Nanobody variants against a bacterial FeoA-like protein

The target is a bacterial protein with a FeoA-like domain, a small fold associated with ferrous iron transport.

Target sequence: MTNLSEIPVGIHARVVEIGGERSFRRRLMEMGLLPGTIIRVIRHARVGGLVQLEVRGCHLSLRHSEARALTLQPA

Starting nanobody sequence: QVQLQESGGGLVQPGGSLRLSCAASGFTISDKTMYWVRQAPEKGLEWVSTISAGGDTTMYKESVKGRFTVSRDNAKNTLYLQMNSLKPEDAAQYYCATNSDDDKGSLQLYRGQGTQVTVSS

Backbone model:
Amino acid sequence: MTNLSEIPVGIHARVVEIGGERSFRRRLMEMGLLPGTIIRVIRHARVGGLVQLEVRGCHLSLRHSEARALTLQPA
Amino acid sequence: QVQLQESGGGLVQPGGSLRLSCAASGFTISDKTMYWVRQAPEKGLEWVSTISAGGDTTMYKESVKGRFTVSRDNAKNTLYLQMNSLKPEDAAQYYCATNSDDDKGSLQLYRGQGTQVTVSS
Repeated sequence: MTNLSEIPVGIHARVVEIGGERSFRRRLMEMGLLPGTIIRVIRHARVGGLVQLEVRGCHLSLRHSEARALTLQPA
Repeated sequence: QVQLQESGGGLVQPGGSLRLSCAASGFTISDKTMYWVRQAPEKGLEWVSTISAGGDTTMYKESVKGRFTVSRDNAKNTLYLQMNSLKPEDAAQYYCATNSDDDKGSLQLYRGQGTQVTVSS
């Protein structure tokens, strides 16, 4: 299990766990990020930018702080 | 002048073994998480294994766990994949890879040209 920066870009990964406060977790789940969801990192800006994910054919952008709450496993 | 160059592929019978090597030049791998990925004809790129910069953490795709061993020799700037008990489903072009900066400040997957592994009876 690893954080998003250690997932090979463009390769599918599975969400293992979503951390953070309850309201933050709820918001991510409402956007379609649940434990077990398959995602793919499309773009990973290093500093000050966003992390863009593909989730079930749709794109989702997260801040780095939001992305750090995801525990992932390459799939 | 950055390059990853894989070698060690070939033809092997089911149950056989191969050891892949990946030599890096133009940069050092000592501070980088490294991956092995593979691609069979007409399929997408598939993750196989991960090894941390220090070599103390390794991860494997479930279907290869127990059969493949990833290792690194940072002094030689080289990554290895020992593949035992090979199966027909392991046949693919194998690449070593790392996340590297693009010219726009984002990470992208950088890989070499690959080495072909063929498993046939």

The site on the target consists of loop residues M1, S5 to V9, I11, A45, R46 and A75, along with strand residues R43, H44 and P74. Numbering runs sequentially along each chain and follows no antibody scheme. All structures and effects here are computed, not measured, and reflect how a structure prediction model rates the interface. Each step mutates the template, meaning the best design so far, which at first is the starting nanobody.

Step 1 makes two mutations in the binder's CDR3, S106M and L109Q. S106 lies against target R43 and hydrogen-bonds to it, while L109 rests on target P8 and I11. The variant is predicted to bind far worse and is dropped. The model cannot place it reliably, so there are no new contacts to read. A polar glutamine may suit the nonpolar P8 surface poorly, but the two mutations are not separated.

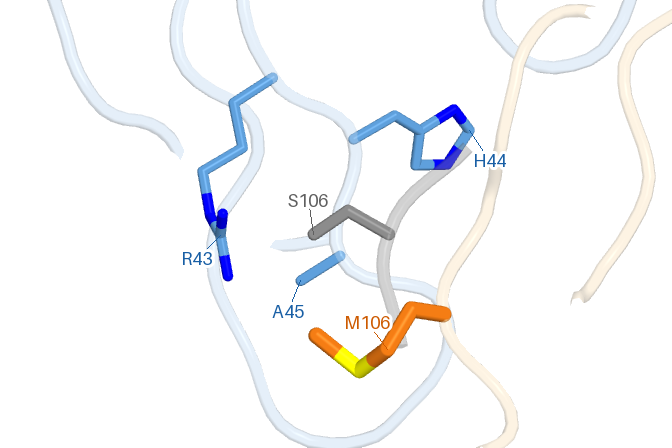
S106M laid onto the template's pose, with the old side chain in gray, the new one in orange and target R43, H44 and A45 in blue. Throughout, dashed lines are the polar contacts of just the one model drawn; a bond that most other predictions lack is treated as absent in the text.

Step 2 is D101W, replacing a CDR3 aspartate that forms a salt bridge with target R46. By the model, this design is more likely to bind, and it becomes the template. W101 spreads across target H44, A45 and R46. Binder L107 and L109 both gain contact with target V9, while binder S106 loses its hydrogen bond to target R43. The broad indole ring probably gains more through packing than the charge pair supplied.

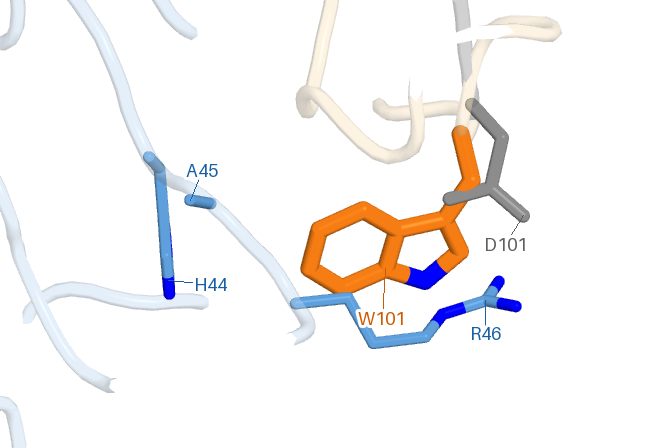
D101W beside target H44, A45 and R46.

In step 3, L109V shortens the CDR3 leucine that now touches target P8 and V9. Predicted binding is far worse, and the leucine stays. No dependable pose emerges for the variant. Valine is also nonpolar, which suggests that this position depends on leucine's reach and shape as well as its hydrophobicity.

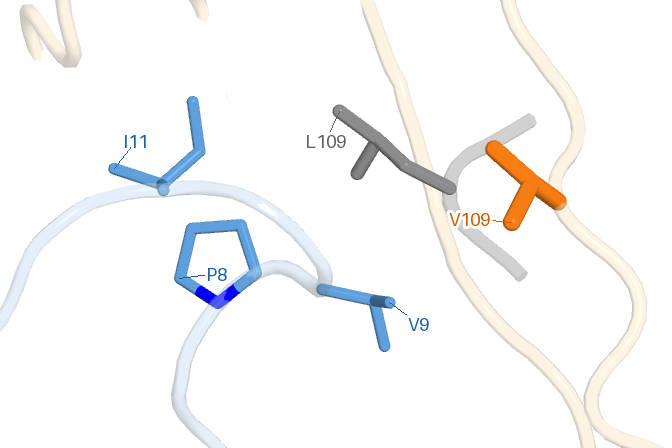
L109V laid onto the template's pose, near target P8, V9 and I11.

Step 4 moves to CDR1 with Y35F. The tyrosine sits against target P8 and hydrogen-bonds to the backbone of target E6. The mutant is predicted to bind better and is carried forward. F35 packs against both E6 and P8, and elsewhere binder W47 picks up target A75 and binder M59 picks up target P74. Removing the hydroxyl may let this face settle a little differently, and the hydrogen bond appears dispensable.

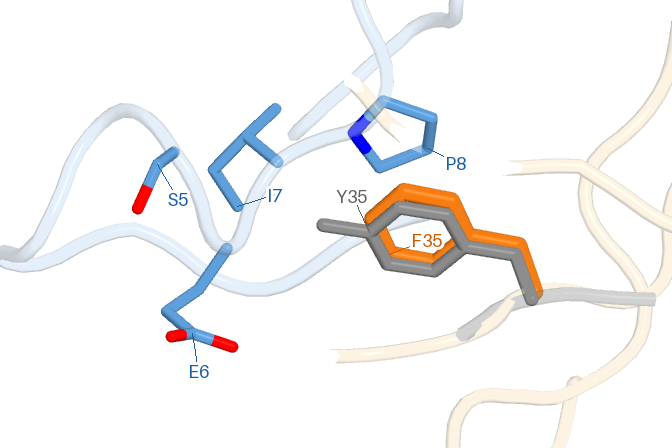
Y35F with target S5, E6, I7 and P8.

Step 5 tests M59N in CDR2, where the methionine leans on target P74. The model finds the variant about as likely to bind, so the template is unchanged. N59 makes no lasting contact with the target, implying that the methionine's contact contributes little.

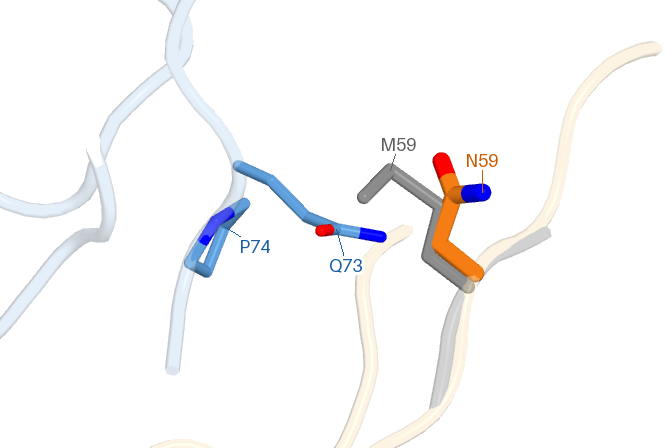
M59N near target Q73 and P74.

Step 6 combines F35V and M59Y. In the template, F35 covers target E6 and P8, and M59 meets target P74. Predicted binding stays about level, and neither mutation is kept. V35 retains only P8, while Y59 just grazes target M1 and Q73. A smaller nonpolar residue seems tolerable at binder position 35, although the two changes could offset each other.

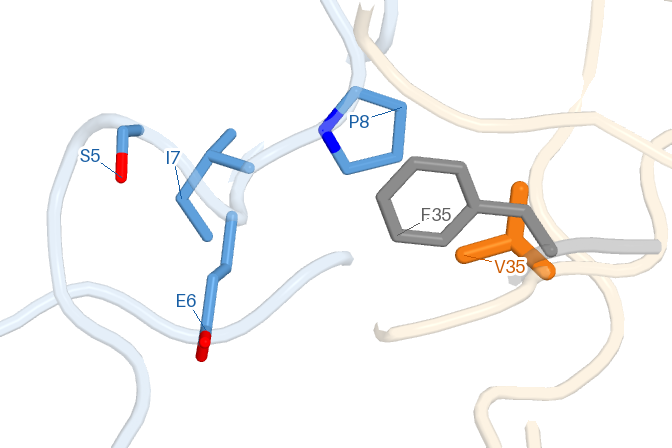
F35V facing target S5, E6, I7 and P8.

Step 7 pairs K104E with S106I in CDR3. K104 has no consistent partner on the target, and S106 by now only brushes target R43 and H44. Together the mutations make a design that is predicted to bind better, and both enter the template. I106 packs against target R43 and A45, whereas E104 still has no steady contact. The added nonpolar packing is a plausible cause, but a longer-range effect of the charge reversal cannot be excluded, so the gain belongs to the pair.

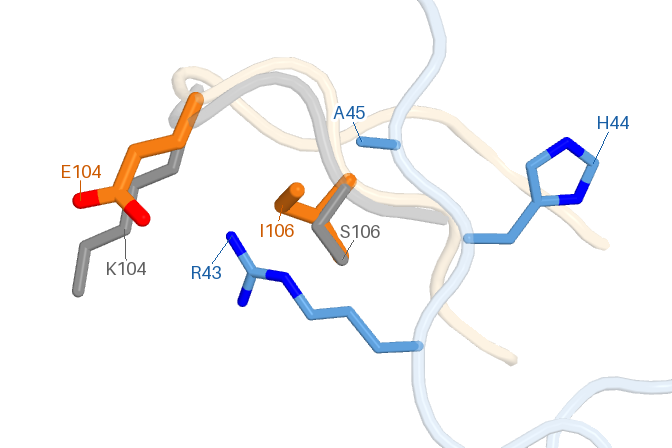
S106I and K104E, shown with target R43, H44 and A45.

Step 8 introduces N99I and I106Q, also in CDR3. N99 hydrogen-bonds to the target backbone at S5, I7 and V9, and I106 lies on target R43 and A45. This variant is far less likely to bind, by the model, and is set aside. I99 touches target E6 and P8, but its side chain cannot form hydrogen bonds, and binder F35 loses contact with E6. Q106 keeps the partners that isoleucine had. Loss of the asparagine's bonds is the likelier explanation, though neither mutation is tested alone.

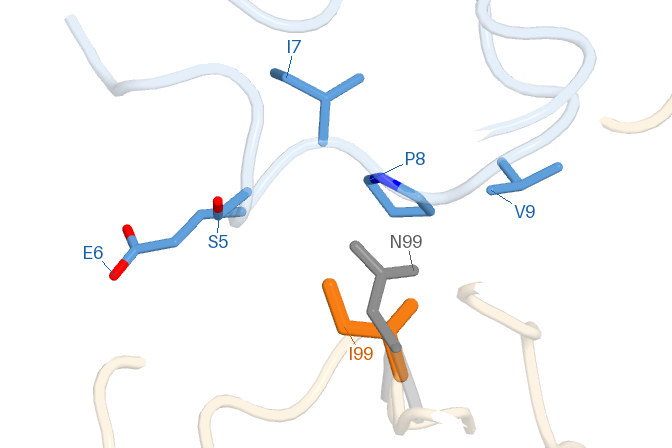
N99I along the target loop from S5 to V9.

With W101E, step 9 puts an acid in place of the ring that spans target H44, A45 and R46. The result is predicted to bind worse, so W101 remains. E101 forms a salt bridge with R46 but leaves H44 and A45 uncovered, and binder L107 loses target V9. As with the original aspartate, charge pairing seems to be worth less here than broad coverage.

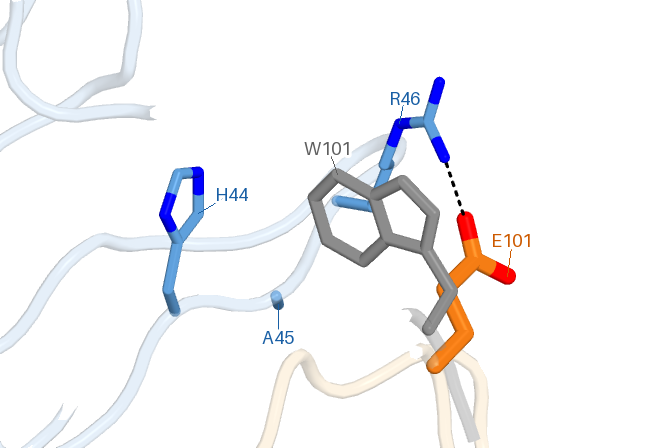
W101E next to target H44, A45 and R46.

Step 10 is L109W, enlarging a leucine whose contact in the current template is target P8. The model makes binding far less likely, and the mutation is discarded. W109 reaches target I7, P8 and V9, binder W47 gains target I11, and binder L107 gains target S5. However, binder N99 loses its hydrogen bonds to the target backbone at I7 and V9, and binder M59 comes off target P74. The bulky ring probably shifts the binder on the loop, at a cost the added packing does not repay.

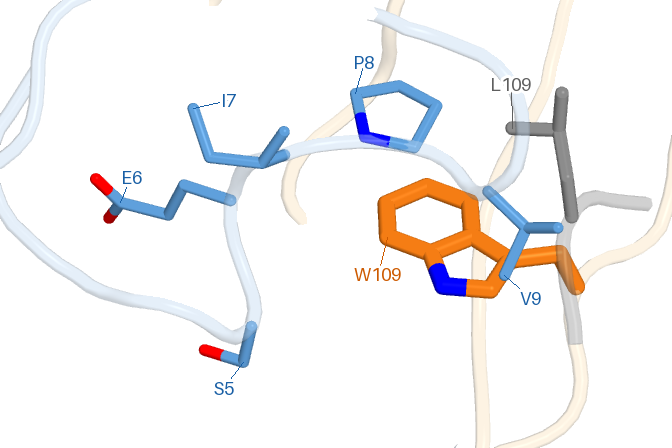
L109W and target residues S5 through V9.

Step 11 tries F35W at the CDR1 ring that rests on target E6 and P8. This mutant is predicted to bind far worse, leaving the template as it is. W35 touches target P8 and P74, and binder M59 reaches target M1. Binder N99 gives up its bonds to the target backbone at S5, I7 and V9 and bonds to that of E6 instead. Again, extra bulk near P8 appears to pull the asparagine out of register.

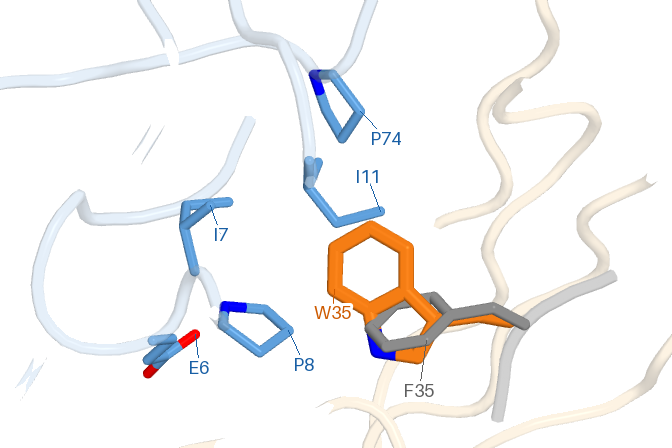
F35W among target E6, I7, P8, I11 and P74.

In step 12, F35Y returns the hydroxyl to the same ring over target E6 and P8. The variant is predicted to bind about as well as the template, which keeps F35. Y35 packs against P8 and recovers the hydrogen bond to the E6 backbone. The contacts do not explain why phenylalanine's advantage from step 4 is absent here. The preference may depend on the rest of the binder.

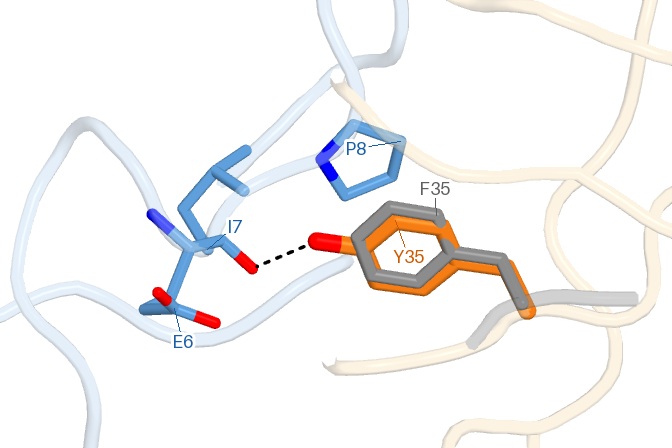
F35Y beside target E6, I7 and P8.

Step 13, W101Q, substitutes a neutral amide for the tryptophan lying across target H44, A45 and R46. Binding becomes less likely, by the model, and tryptophan is retained. Q101 touches only R46, and binder L107 trades target V9 for R46. Since aspartate, glutamate and glutamine all trail tryptophan, the missing ring surface is a better explanation than negative charge.

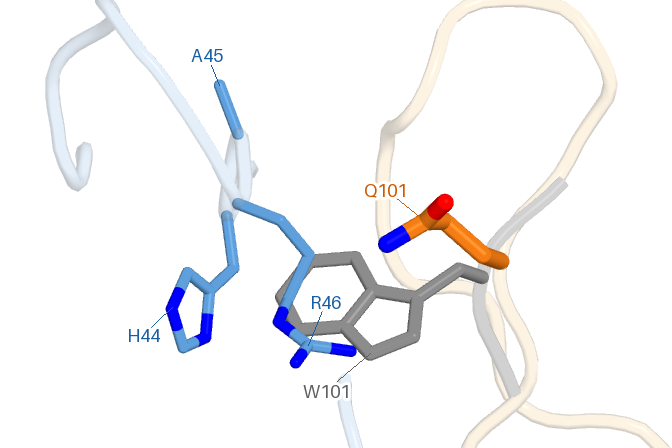
W101Q with target H44, A45 and R46.

Step 14 makes G105R and L107I in CDR3. Both original residues form backbone-to-backbone hydrogen bonds, G105 with target R46 and L107 with target H44, and the leucine also packs against target V9 and H44. The double mutant is predicted to bind far worse and is not kept. The backbone bonds survive, but I107 contacts H44 and R46 and no longer V9, and binder W101 loses H44. An arginine near target R46 might also be unfavorable, but this step cannot divide the cost between the mutations.

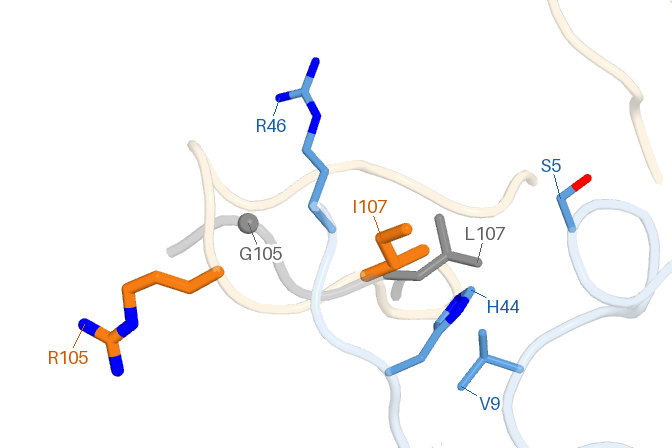
L107I and G105R near target S5, V9, H44 and R46.

Step 15 applies L107I alone, changing the leucine that bridges target V9 and H44. By the model, it too is far less likely to bind, and L107 stays. The same pattern appears: I107 keeps its backbone bond and packing with H44 but exchanges V9 for target R46, and binder W101 slips off H44. This mutation is therefore enough for a large predicted loss, and the effect of G105R remains unknown. Branching closer to the backbone probably spoils the fit between V9 and H44.

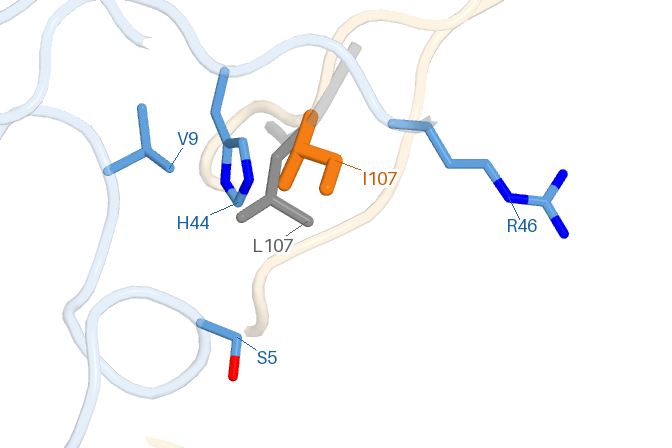
L107I with target S5, V9, H44 and R46.

Step 16 is T33N in CDR1, where the threonine hydrogen-bonds to target E6. Predicted binding is essentially unchanged, and the template keeps T33. N33 makes only glancing contact with E6, so the threonine's bond seems to add little, perhaps because water can replace it.

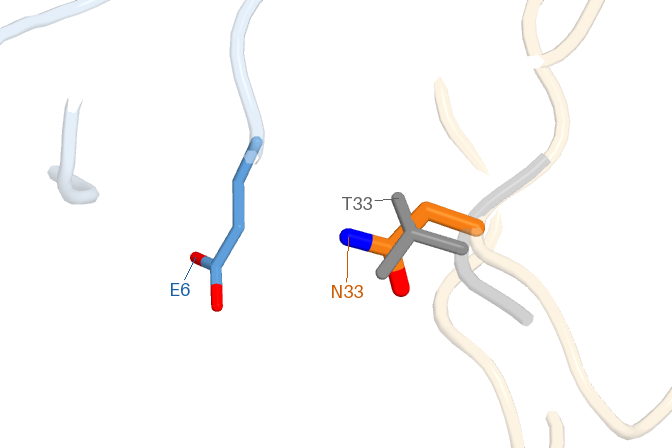
T33N next to target E6.

In step 17, L107H places an imidazole where the leucine packs against target V9 and H44 and bonds to the H44 backbone. The design is predicted to bind worse and is passed over. H107 preserves those contacts and adds a hydrogen bond to H44, while binder V37 and L109 gain target I11. The contacts alone do not account for the decline. One possibility is the cost of burying a polar ring against V9.

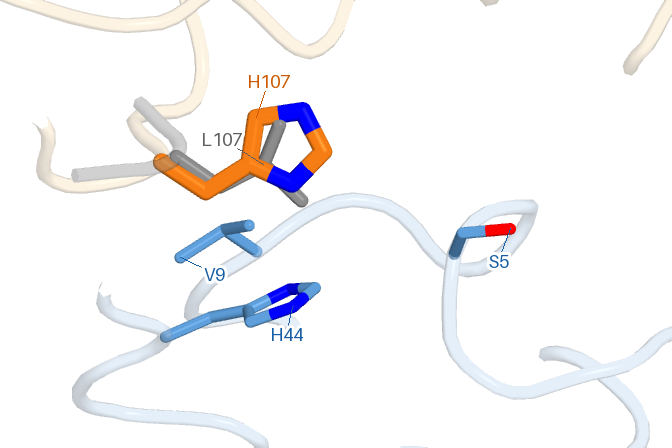
L107H alongside target S5, V9 and H44.

Step 18, G105N, adds a side chain to the glycine whose backbone pairs with that of target R46. The model rates binding about equally likely, so glycine remains. N105 keeps the backbone bond, packs against R46 and forms a further hydrogen bond to it. These additions may only just repay the cost of ordering and dehydrating a polar side chain.

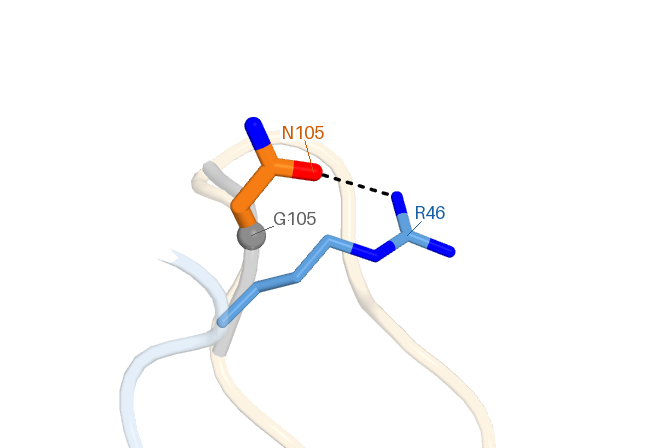
G105N beside target R46.

The best design overall is the template from step 7, carrying Y35F, D101W, K104E and S106I. It is predicted to bind far better than the starting nanobody, although confidence in its modelled interface is only moderate.

Final nanobody sequence: QVQLQESGGGLVQPGGSLRLSCAASGFTISDKTMFWVRQAPEKGLEWVSTISAGGDTTMYKESVKGRFTVSRDNAKNTLYLQMNSLKPEDAAQYYCATNSWDDEGILQLYRGQGTQVTVSS

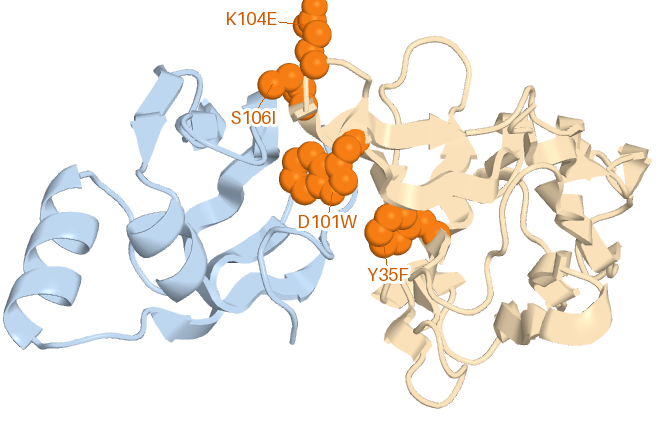
The whole final complex, with the target in pale blue, the binder in pale orange and the side chains that differ from the start as orange spheres.

The predictions favor a binder whose CDR3 holds two parts of the target at once, the loop from S5 to V9 and the stretch from R43 to R46. Along the latter, binder positions 105 and 107 pair with the target backbone, and either glycine or asparagine serves at 105. Position 101 does best with a broad aromatic side chain covering target H44 to R46, ahead of an acid or amide that reaches only R46. Position 107 favors leucine between target V9 and H44, with histidine worse and isoleucine far worse. Isoleucine at 106, against target R43 and A45, is favored in combination with glutamate at 104.

At the target loop, the predictions favor keeping binder N99 bonded to the backbone of S5, I7 and V9, with moderately sized, largely nonpolar side chains around target P8. That means leucine at binder position 109 and phenylalanine at 35, where tyrosine does about as well in the final background. Binder framework residues L45 and W47 rest on target I11 and P74 but are untested, while binder positions 33 and 59 appear tolerant.

The changes to avoid in the binder are tryptophan at 35 or 109, shortening 109 to valine, isoleucine at 107, and anything that disturbs the bonds from N99 to the target backbone. In these models, extra contacts do not make up for a poorer fit at those positions.